The target was coenzyme PQQ synthesis protein D from Pelotomaculum.

Target sequence: MKPDSRYALRAGTRFRHEDFGGIVYQRDADRLHIIRSRLAVRLLTLAGTGTVNEIAAGLAAGSSNEKAVRDRVLEALCRLEELGIIYEIQHLDNAAEGAGMPDLADHRQV

Starting nanobody, numbered sequentially along the chain: QVQLVESGGGLVQVGGSLRLSCVVSGSTFGKAYMGWYRQAPGKRREMVADINSKGSTYYAGSVKGRFTISRDNAKKTSYLQMNNVKPEDTGVYYCRLEHERVYWGQGTQVTVSS

Predicted structure:
């Protein structure tokens, strides 16, 4: 996932924070994920709030090793994408695709 | 503007094989999640398979091991290979594209004869 990209939860995705990380449910696929990373679940909450780089910078602020935090964010987002929980929305270039605004209606924290 | 056109449906014998195709126009295909859903009469539309932009796949338990989703980004086409079909696979199969928005095709009928 590119740092200048944004990301969104797939339609019909719900999630709940837990002490160990979280639980993600995808209604349309009837698919459940147990996520054992609090950072990964935090990144689901932050979907749509900025680019990958902006979100990583906010999470790394005040850290003793900002590069390590940014690297962990990128790794977590890649993992979430592989699991089919999120998808990359690139910063739109000038190419016309016909896709409209992101549909975020079905995802929320449970 | 975005159009999804399914083809390849029809009549197939139990235990037979069929390949569905979905051609996409008017959108960037390579970033999209592509999926196949199906609907039998009187039932709600259900997920069959999906494939993300990186090629990772997910299948409904009822079709796992029998169906294979694939994509050809150069042709802007998603495929569903249906092997060892069963009567319960009968229904209208819909192509789904998700990139910022969700788009559906018109559907193609698959009928499994016993």
């Amino acid at each position: 996932m590119k740092p200048d990209s944004r990301y969104a939860l797939r339609a019909g995705t719900r999630f709940r924070h837990e002490d160990f990380g979280g639980i993600v449910y995808q209604r349309d696929a009837d698919r459940l994920h147990i996520i054992r990373s609090r950072l990964a679940v935090r990144l689901l909450t932050l979907a749509g709030t900025g680019t990958v780089n902006e979100i990583a910078a906010g999470l790394a602020a005040g850290s003793s090793n900002e590069k390590a935090v940014r690297d962990r964010v990128l790794e977590a987002l890649c993992r979430l994408e592989e699991l089919g929980i999120i998808y990359e929305i690139q910063h739109l270039d000038n190419a016309a695709e016909g896709a409209g605004m992101p549909d975020l209606a079905d995802h929320r924290q449970v | 503007q975005v159009q999804l056109v399914e083809s390849g449906g029809g009549l197939v014998q139990v235990g037979g094989s069929l390949r569905l195709s979905c051609v996409v126009s008017g959108s960037t295909f390579g970033k999209a999640y592509m999926g196949w859903y199906r609907q039998a009469p009187g039932k709600r539309r259900e997920m069959v398979a999906d494939i993300n932009s990186k090629g990772s796949t997910y299948y409904a338990g009822s079709v796992k091991g029998r169906f294979t989703i694939s994509r050809d980004n150069a042709k802007k086409t998603s495929y569903l290979q249906m092997n060892n079909v069963k009567p319960e696979d009968t229904g209208v199969y819909y192509c789904r594209l998700e990139h910022e928005r969700v788009y559906w095709g018109q559907g193609t009928q698959v009928t499994v004869s016993s």

All structures and binding outcomes described here were computed, and none was measured experimentally.

## Candidate 1

The substitutions p.Tyr33Thr/p.His99Arg/p.Glu100Met were predicted to diminish binding greatly relative to the starting design, which remained the parent. The binder's CDR1 residue Tyr33 had rested against target Arg10, Gly84 and Tyr87 and hydrogen-bonded to the backbone of Glu81 and Ile86. In CDR3, His99 had been peripheral, while Glu100 had met target Ile89 and formed a backbone hydrogen bond with Tyr87. No reliable complex emerged, and no single substitution could be blamed.

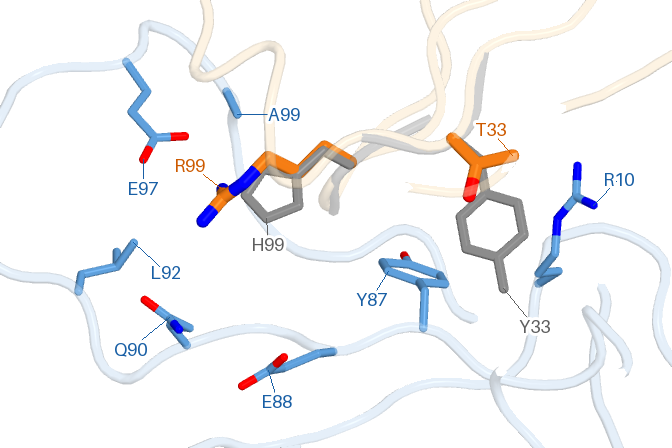
Substitutions p.Tyr33Thr/p.His99Arg overlaid on the parent's pose near target Arg10, Tyr87 and Glu88, with old side chains gray, new ones orange and target residues blue. These views use one predicted model apiece and draw its polar contacts as dashes; the text follows the consensus of the predictions, so the two can differ.

## Candidate 2

Combining p.Thr28Ser/p.Arg96Thr/p.Tyr103Val was expected to hurt binding severely. Binder Thr28 in CDR1 and Tyr103 in CDR3 had only grazed target residues 97 to 100, while Arg96 in CDR3 had lain near the target's similarly charged Arg10. Any relief of that repulsion was apparently insufficient, since the candidate could not be placed with confidence.

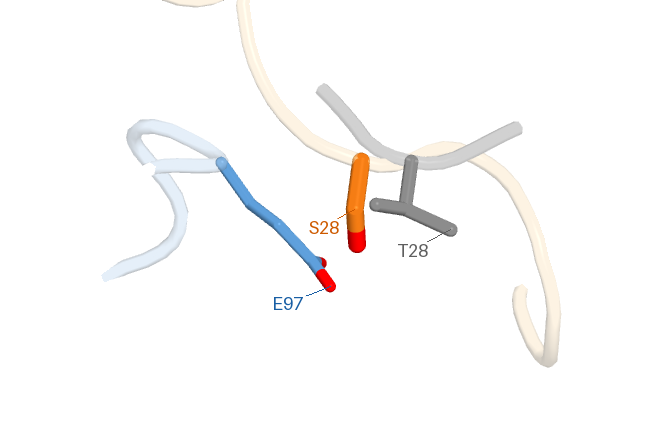
Substitution p.Thr28Ser on the parent's pose, beside target Glu97.

## Candidate 3

With p.Ser27Trp/p.Tyr33Gly, both in CDR1, predicted binding diminished sharply. Binder Ser27 had scarcely reached target Glu97, whereas glycine at position 33 removed a ring lying against target Arg10 and Tyr87. That lost packing may explain why no dependable pose was found.

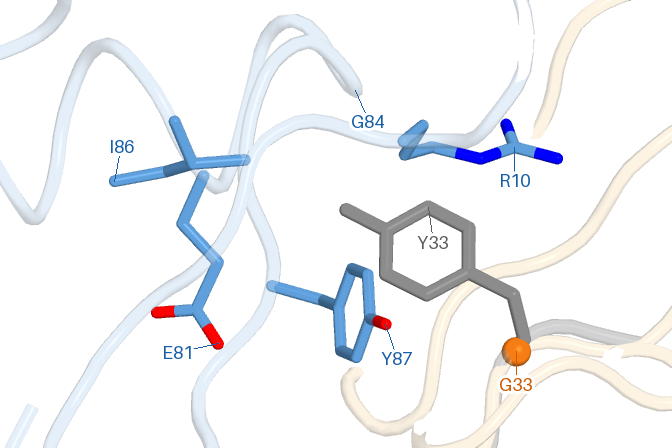
Substitution p.Tyr33Gly on the parent's pose, among target Arg10, Glu81 and Tyr87.

## Candidate 4

The pair p.Ser27Ala/p.Tyr33Gly was predicted to hurt binding badly, again leaving the pose unresolved. Because small and bulky replacements at binder position 27 gave the same outcome, the shared loss of the Tyr33 side chain was the likelier cause.

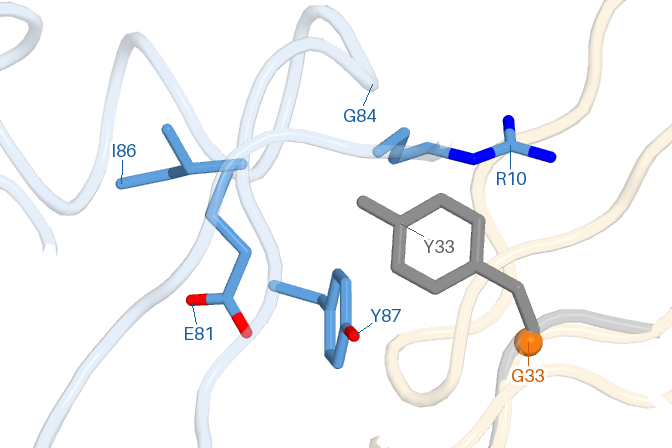
Substitution p.Tyr33Gly on the parent's pose, with target Arg10, Gly84, Ile86 and Tyr87.

## Candidate 5

The substitutions p.Tyr33Ile/p.His99Asn/p.Glu100Leu were predicted to boost binding, and this candidate became the parent. Binder Ile33 gave up the tyrosine's hydrogen bonds but still covered target Arg10 and Tyr87, and binder Asn99 stayed peripheral. Leu100 preserved the backbone hydrogen bond to target Tyr87 and lay against Ile89 and Asn94. The pose shifted, and binder Lys54 gained a salt bridge to target Glu88. Leucine plausibly suited the nonpolar Ile89 better than glutamate had, although its contribution was not isolated.

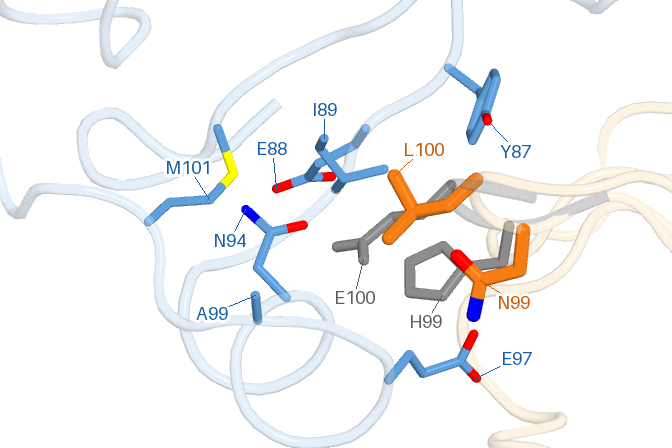
Substitutions p.His99Asn/p.Glu100Leu near target Tyr87, Glu88, Ile89 and Asn94.

## Candidate 6

Introducing p.Lys54Pro/p.Tyr58Glu/p.Glu98Gly was expected to hurt binding greatly. In CDR2, Lys54 had paired with target Glu81 and Glu88, and Tyr58 had leaned on target Arg31. In CDR3, Glu98 had formed a salt bridge with target Arg10 and a hydrogen bond to the Ala11 backbone. With all these side chains replaced, no credible complex was obtained.

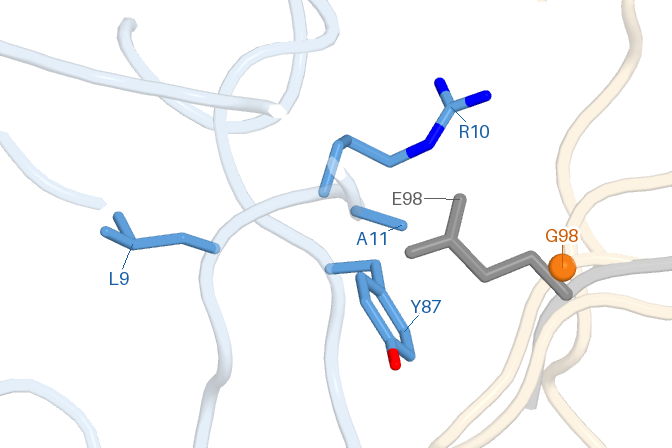
Substitution p.Glu98Gly on the parent's pose, facing target Arg10, Ala11 and Tyr87.

## Candidate 7

In CDR2, p.Lys54Arg/p.Ser56Asn was expected to help binding, and both substitutions were carried forward. In a shifted pose, binder Arg54 kept the packing and salt bridge with target Glu81 but not the bridge to Glu88. Asn56 brushed target Glu81 and Glu82, where serine had made no lasting contact. These changes did not clearly explain the gain.

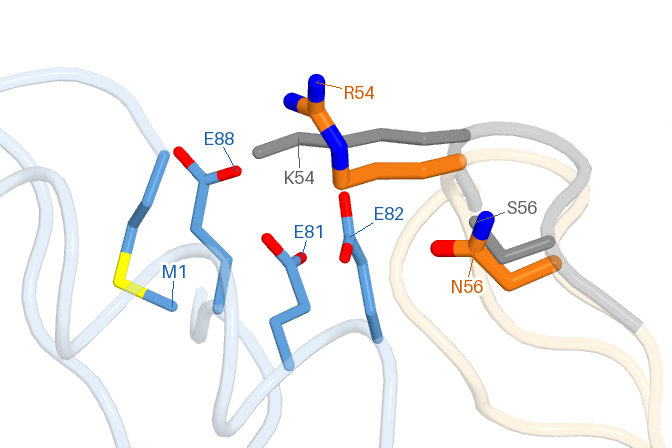
Substitutions p.Lys54Arg/p.Ser56Asn with target Glu81, Glu82 and Glu88.

## Candidate 8

Two valines, p.Ile33Val/p.Glu98Val, were predicted to diminish binding substantially. Both binder positions left target Arg10 and Tyr87 as the nanobody docked differently, with Val33 against target Glu18, Phe20 and Ile23, and Val98 against target Phe20 and Ile34. Losing the charge pairing with Arg10 may have released the binder from its original site.

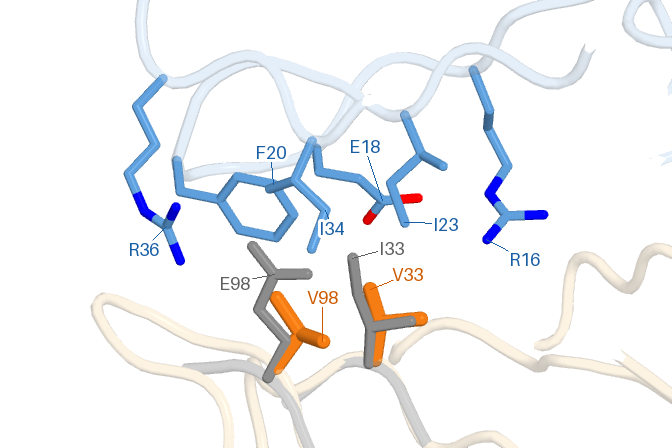
Substitutions p.Ile33Val/p.Glu98Val, with the parent overlaid on the new pose near target Glu18, Phe20, Ile23 and Ile34.

## Candidate 9

For p.Ile33Gln/p.Tyr58Glu, the prediction was greatly diminished binding. Polar side chains replaced binder residues that had rested on target Arg10 and Tyr87 (position 33) and Arg31 (position 58). Although glutamate could in principle pair with Arg31, no trustworthy pose supported this.

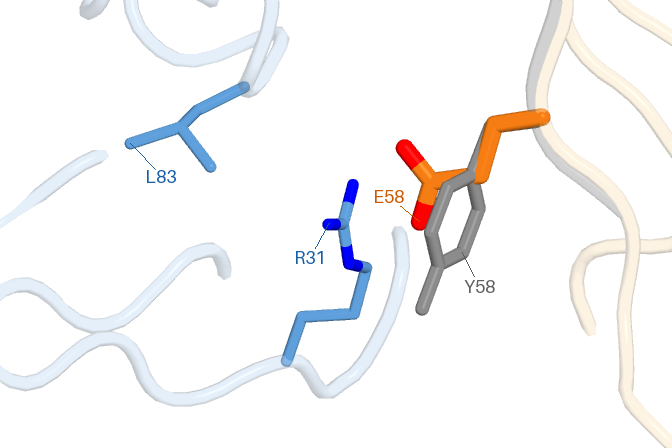
Substitution p.Tyr58Glu on the parent's pose, beside target Arg31 and Leu83.

## Candidate 10

On its own, p.Tyr58Gly was expected to hurt binding. The binder's tyrosine had packed against target Arg31, which glycine hardly reached, suggesting that a side chain here supplied useful contact.

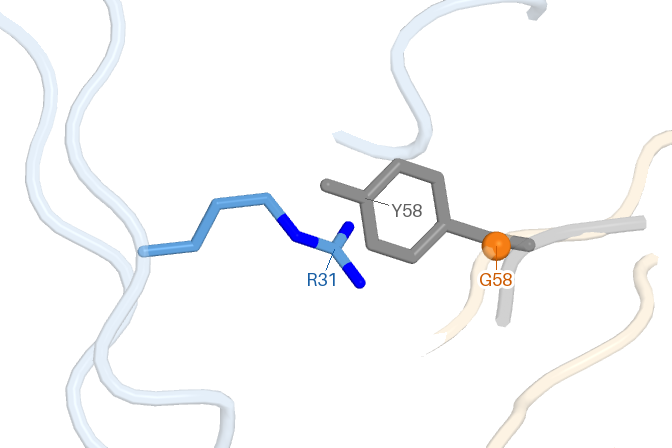
Substitution p.Tyr58Gly opposite target Arg31.

## Candidate 11

The pair p.Lys31Asp/p.Glu98Met was predicted to diminish binding steeply, and no pose could be assigned reliably. Binder Lys31 in CDR1 had only skimmed target Tyr87, Glu88 and Gln90. Methionine at position 98 could not reproduce the salt bridge to target Arg10, a plausible cause, though an aspartate near target Glu88 may also have been unfavorable.

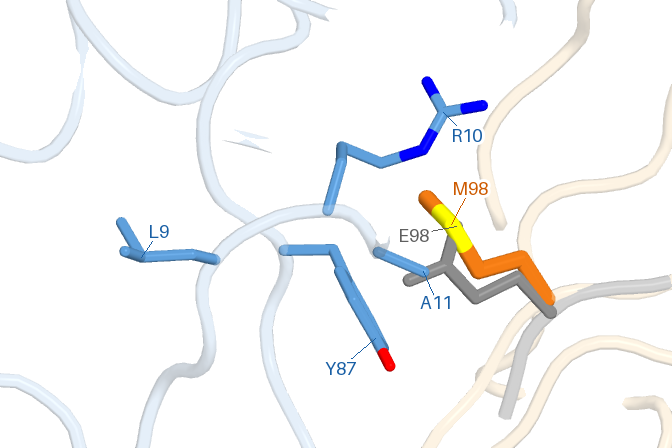
Substitution p.Glu98Met on the parent's pose, near target Arg10, Ala11 and Tyr87.

## Candidate 12

Together, p.Asn56Tyr/p.Tyr58Glu were expected to hurt binding severely. Binder Asn56 had lightly touched target Glu81 and Glu82, and Tyr58 had covered target Arg31. The complex was too uncertain to distinguish the effect of added bulk from that of added charge.

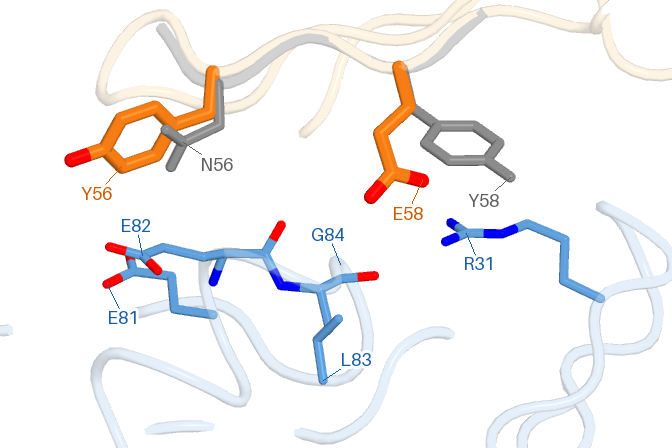
Substitutions p.Asn56Tyr/p.Tyr58Glu on the parent's pose, with target Arg31, Glu81 and Glu82.

## Candidate 13

The CDR3 substitution p.Leu100His was predicted to diminish binding. Leucine had nestled against target Ile89 and Pro102, whereas histidine made only glancing contact with Tyr87 and Pro102. The backbone hydrogen bond to target Tyr87 passed to binder Asn99, and binder Glu98 lost its packing on that tyrosine. The more polar ring probably fitted this nonpolar patch less well.

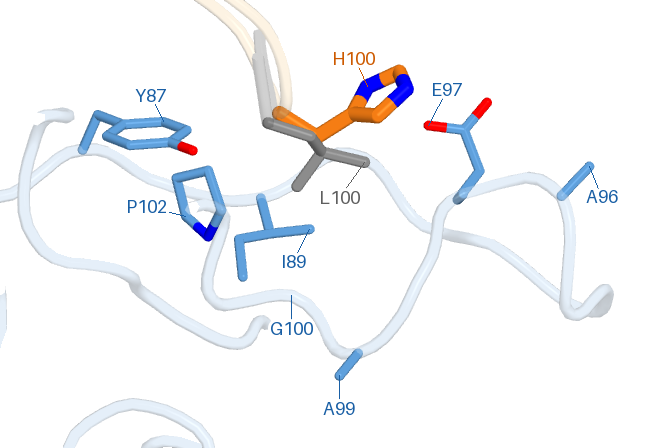
Substitution p.Leu100His among target Tyr87, Ile89 and Pro102.

## Candidate 14

After p.Tyr58Glu/p.Asn99Leu, predicted binding was much diminished, with no convincing pose. Binder Asn99 had made little contact with target Tyr87, so suspicion fell on glutamate replacing the tyrosine beside target Arg31. Every candidate carrying p.Tyr58Glu had fared very poorly, though always alongside other substitutions.

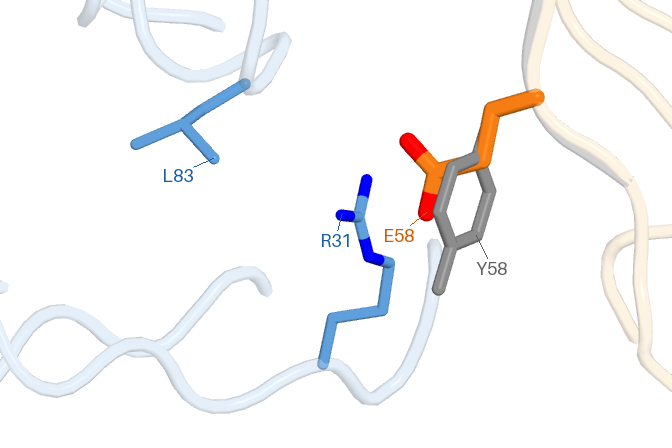
Substitution p.Tyr58Glu superposed on the parent's pose, with target Arg31 and Leu83.

## Candidate 15

The single substitution p.Arg96Lys was expected to hurt binding greatly. Like the parent's arginine, the lysine formed a salt bridge with target Asp28 and lay close to target Arg10, so the contacts did not explain the loss. Positive charge alone was apparently not enough.

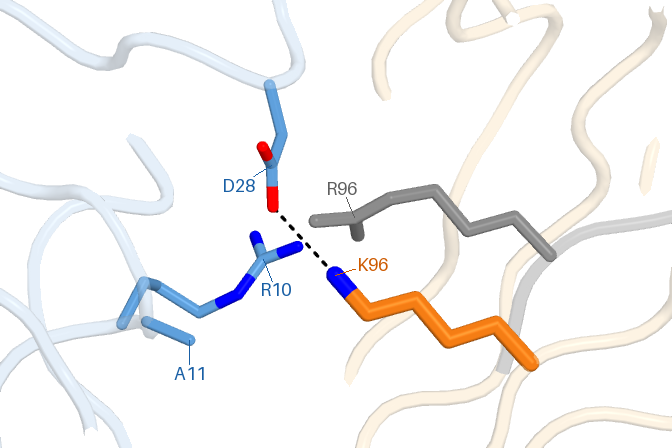
Substitution p.Arg96Lys near target Arg10, Ala11 and Asp28.

## Candidate 16

In CDR2, p.Tyr58Ile was predicted to boost binding and was retained in the parent. Isoleucine traded tyrosine's packing on target Arg31 for light contact with Arg31, Glu82, Leu83 and Gly84, while binder Arg54 ceased to pack against target Glu81. A compact hydrophobic side chain may have suited this surface, but the contacts offered no clear reason for the gain.

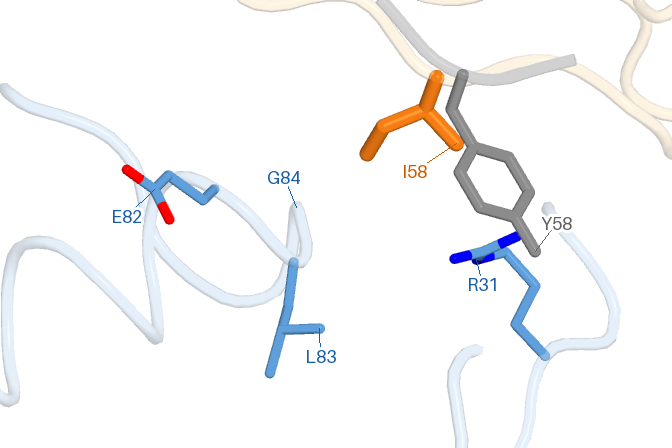
Substitution p.Tyr58Ile with target Arg31, Glu82, Leu83 and Gly84.

## Candidate 17

The pair p.Ile33Tyr/p.Arg101Lys was expected to help binding, and both substitutions were kept. The restored Tyr33 lay on target Arg10 and Tyr87 as isoleucine had, and binder Glu98 gained a hydrogen bond to Tyr87. Neither residue at CDR3 position 101 contacted the target consistently, making tyrosine the likelier, though unproven, contributor.

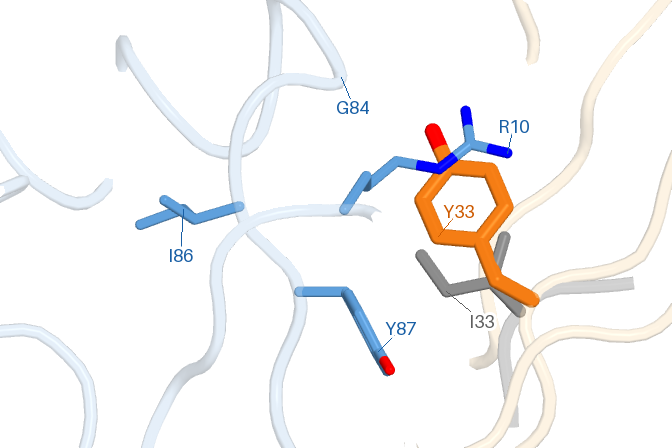
Substitution p.Ile33Tyr beside target Arg10, Gly84, Ile86 and Tyr87.

## Candidate 18

The substitution p.Arg96Trp was predicted to diminish binding drastically. Binder Arg96 had both packed against target Asp28 and formed a salt bridge with it. The bulky, neutral tryptophan could not supply that bridge and may have fitted poorly, although no secure pose was available to show this.

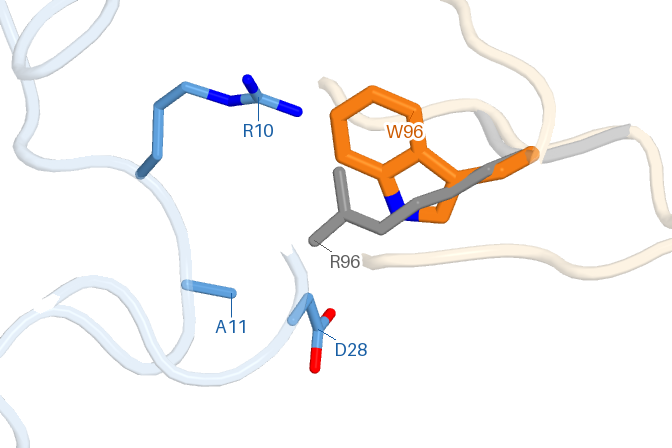
Substitution p.Arg96Trp on the parent's pose, near target Arg10, Ala11 and Asp28.

## The resulting design

Candidate 17 was the best overall, with predicted binding far better than that of the starting design. Its net substitutions were p.Lys54Arg/p.Ser56Asn/p.Tyr58Ile/p.His99Asn/p.Glu100Leu/p.Arg101Lys, and its interface was modelled with confidence.

Final sequence: QVQLVESGGGLVQVGGSLRLSCVVSGSTFGKAYMGWYRQAPGKRREMVADINSRGNTIYAGSVKGRFTISRDNAKKTSYLQMNNVKPEDTGVYYCRLENLKVYWGQGTQVTVSS

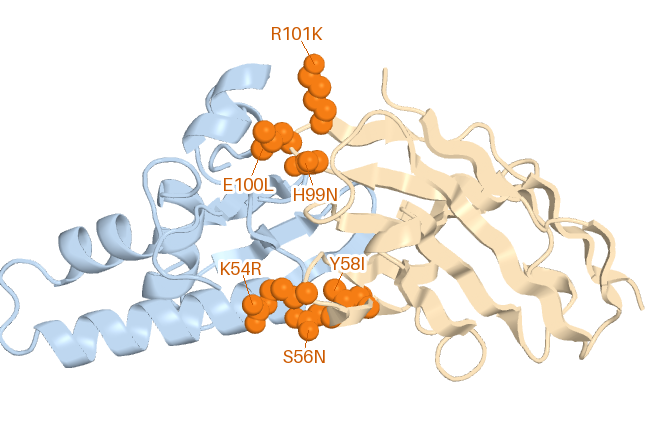
The final complex, with the target pale blue, the binder pale orange and side chains that differ from the start as orange spheres.

The predictions favored a binder built around target Arg10 and Tyr87. Binder Asp50 and Glu98 paired with the arginine, and Glu98 also hydrogen-bonded to target Tyr87 and the Ala11 backbone. Position 33 covered Arg10 and Tyr87 with tyrosine or isoleucine. Around this core, the models favored arginine specifically at 96 for target Asp28, a positive residue at 54 for target Glu81, isoleucine at 58 against target Arg31, and leucine at 100 against target Ile89 and Pro102. Binder Lys31 paired with target Glu88, while framework Tyr37 and Met47, which like Asp50 were never varied, met target Asp28 and Ala29.

Single substitutions argued against lysine or tryptophan at binder position 96, glycine at 58 and histidine at 100. Less directly, combined substitutions indicated that the predictions favored keeping Glu98 and avoiding glutamate at 58 and glycine, threonine, valine or glutamine at 33.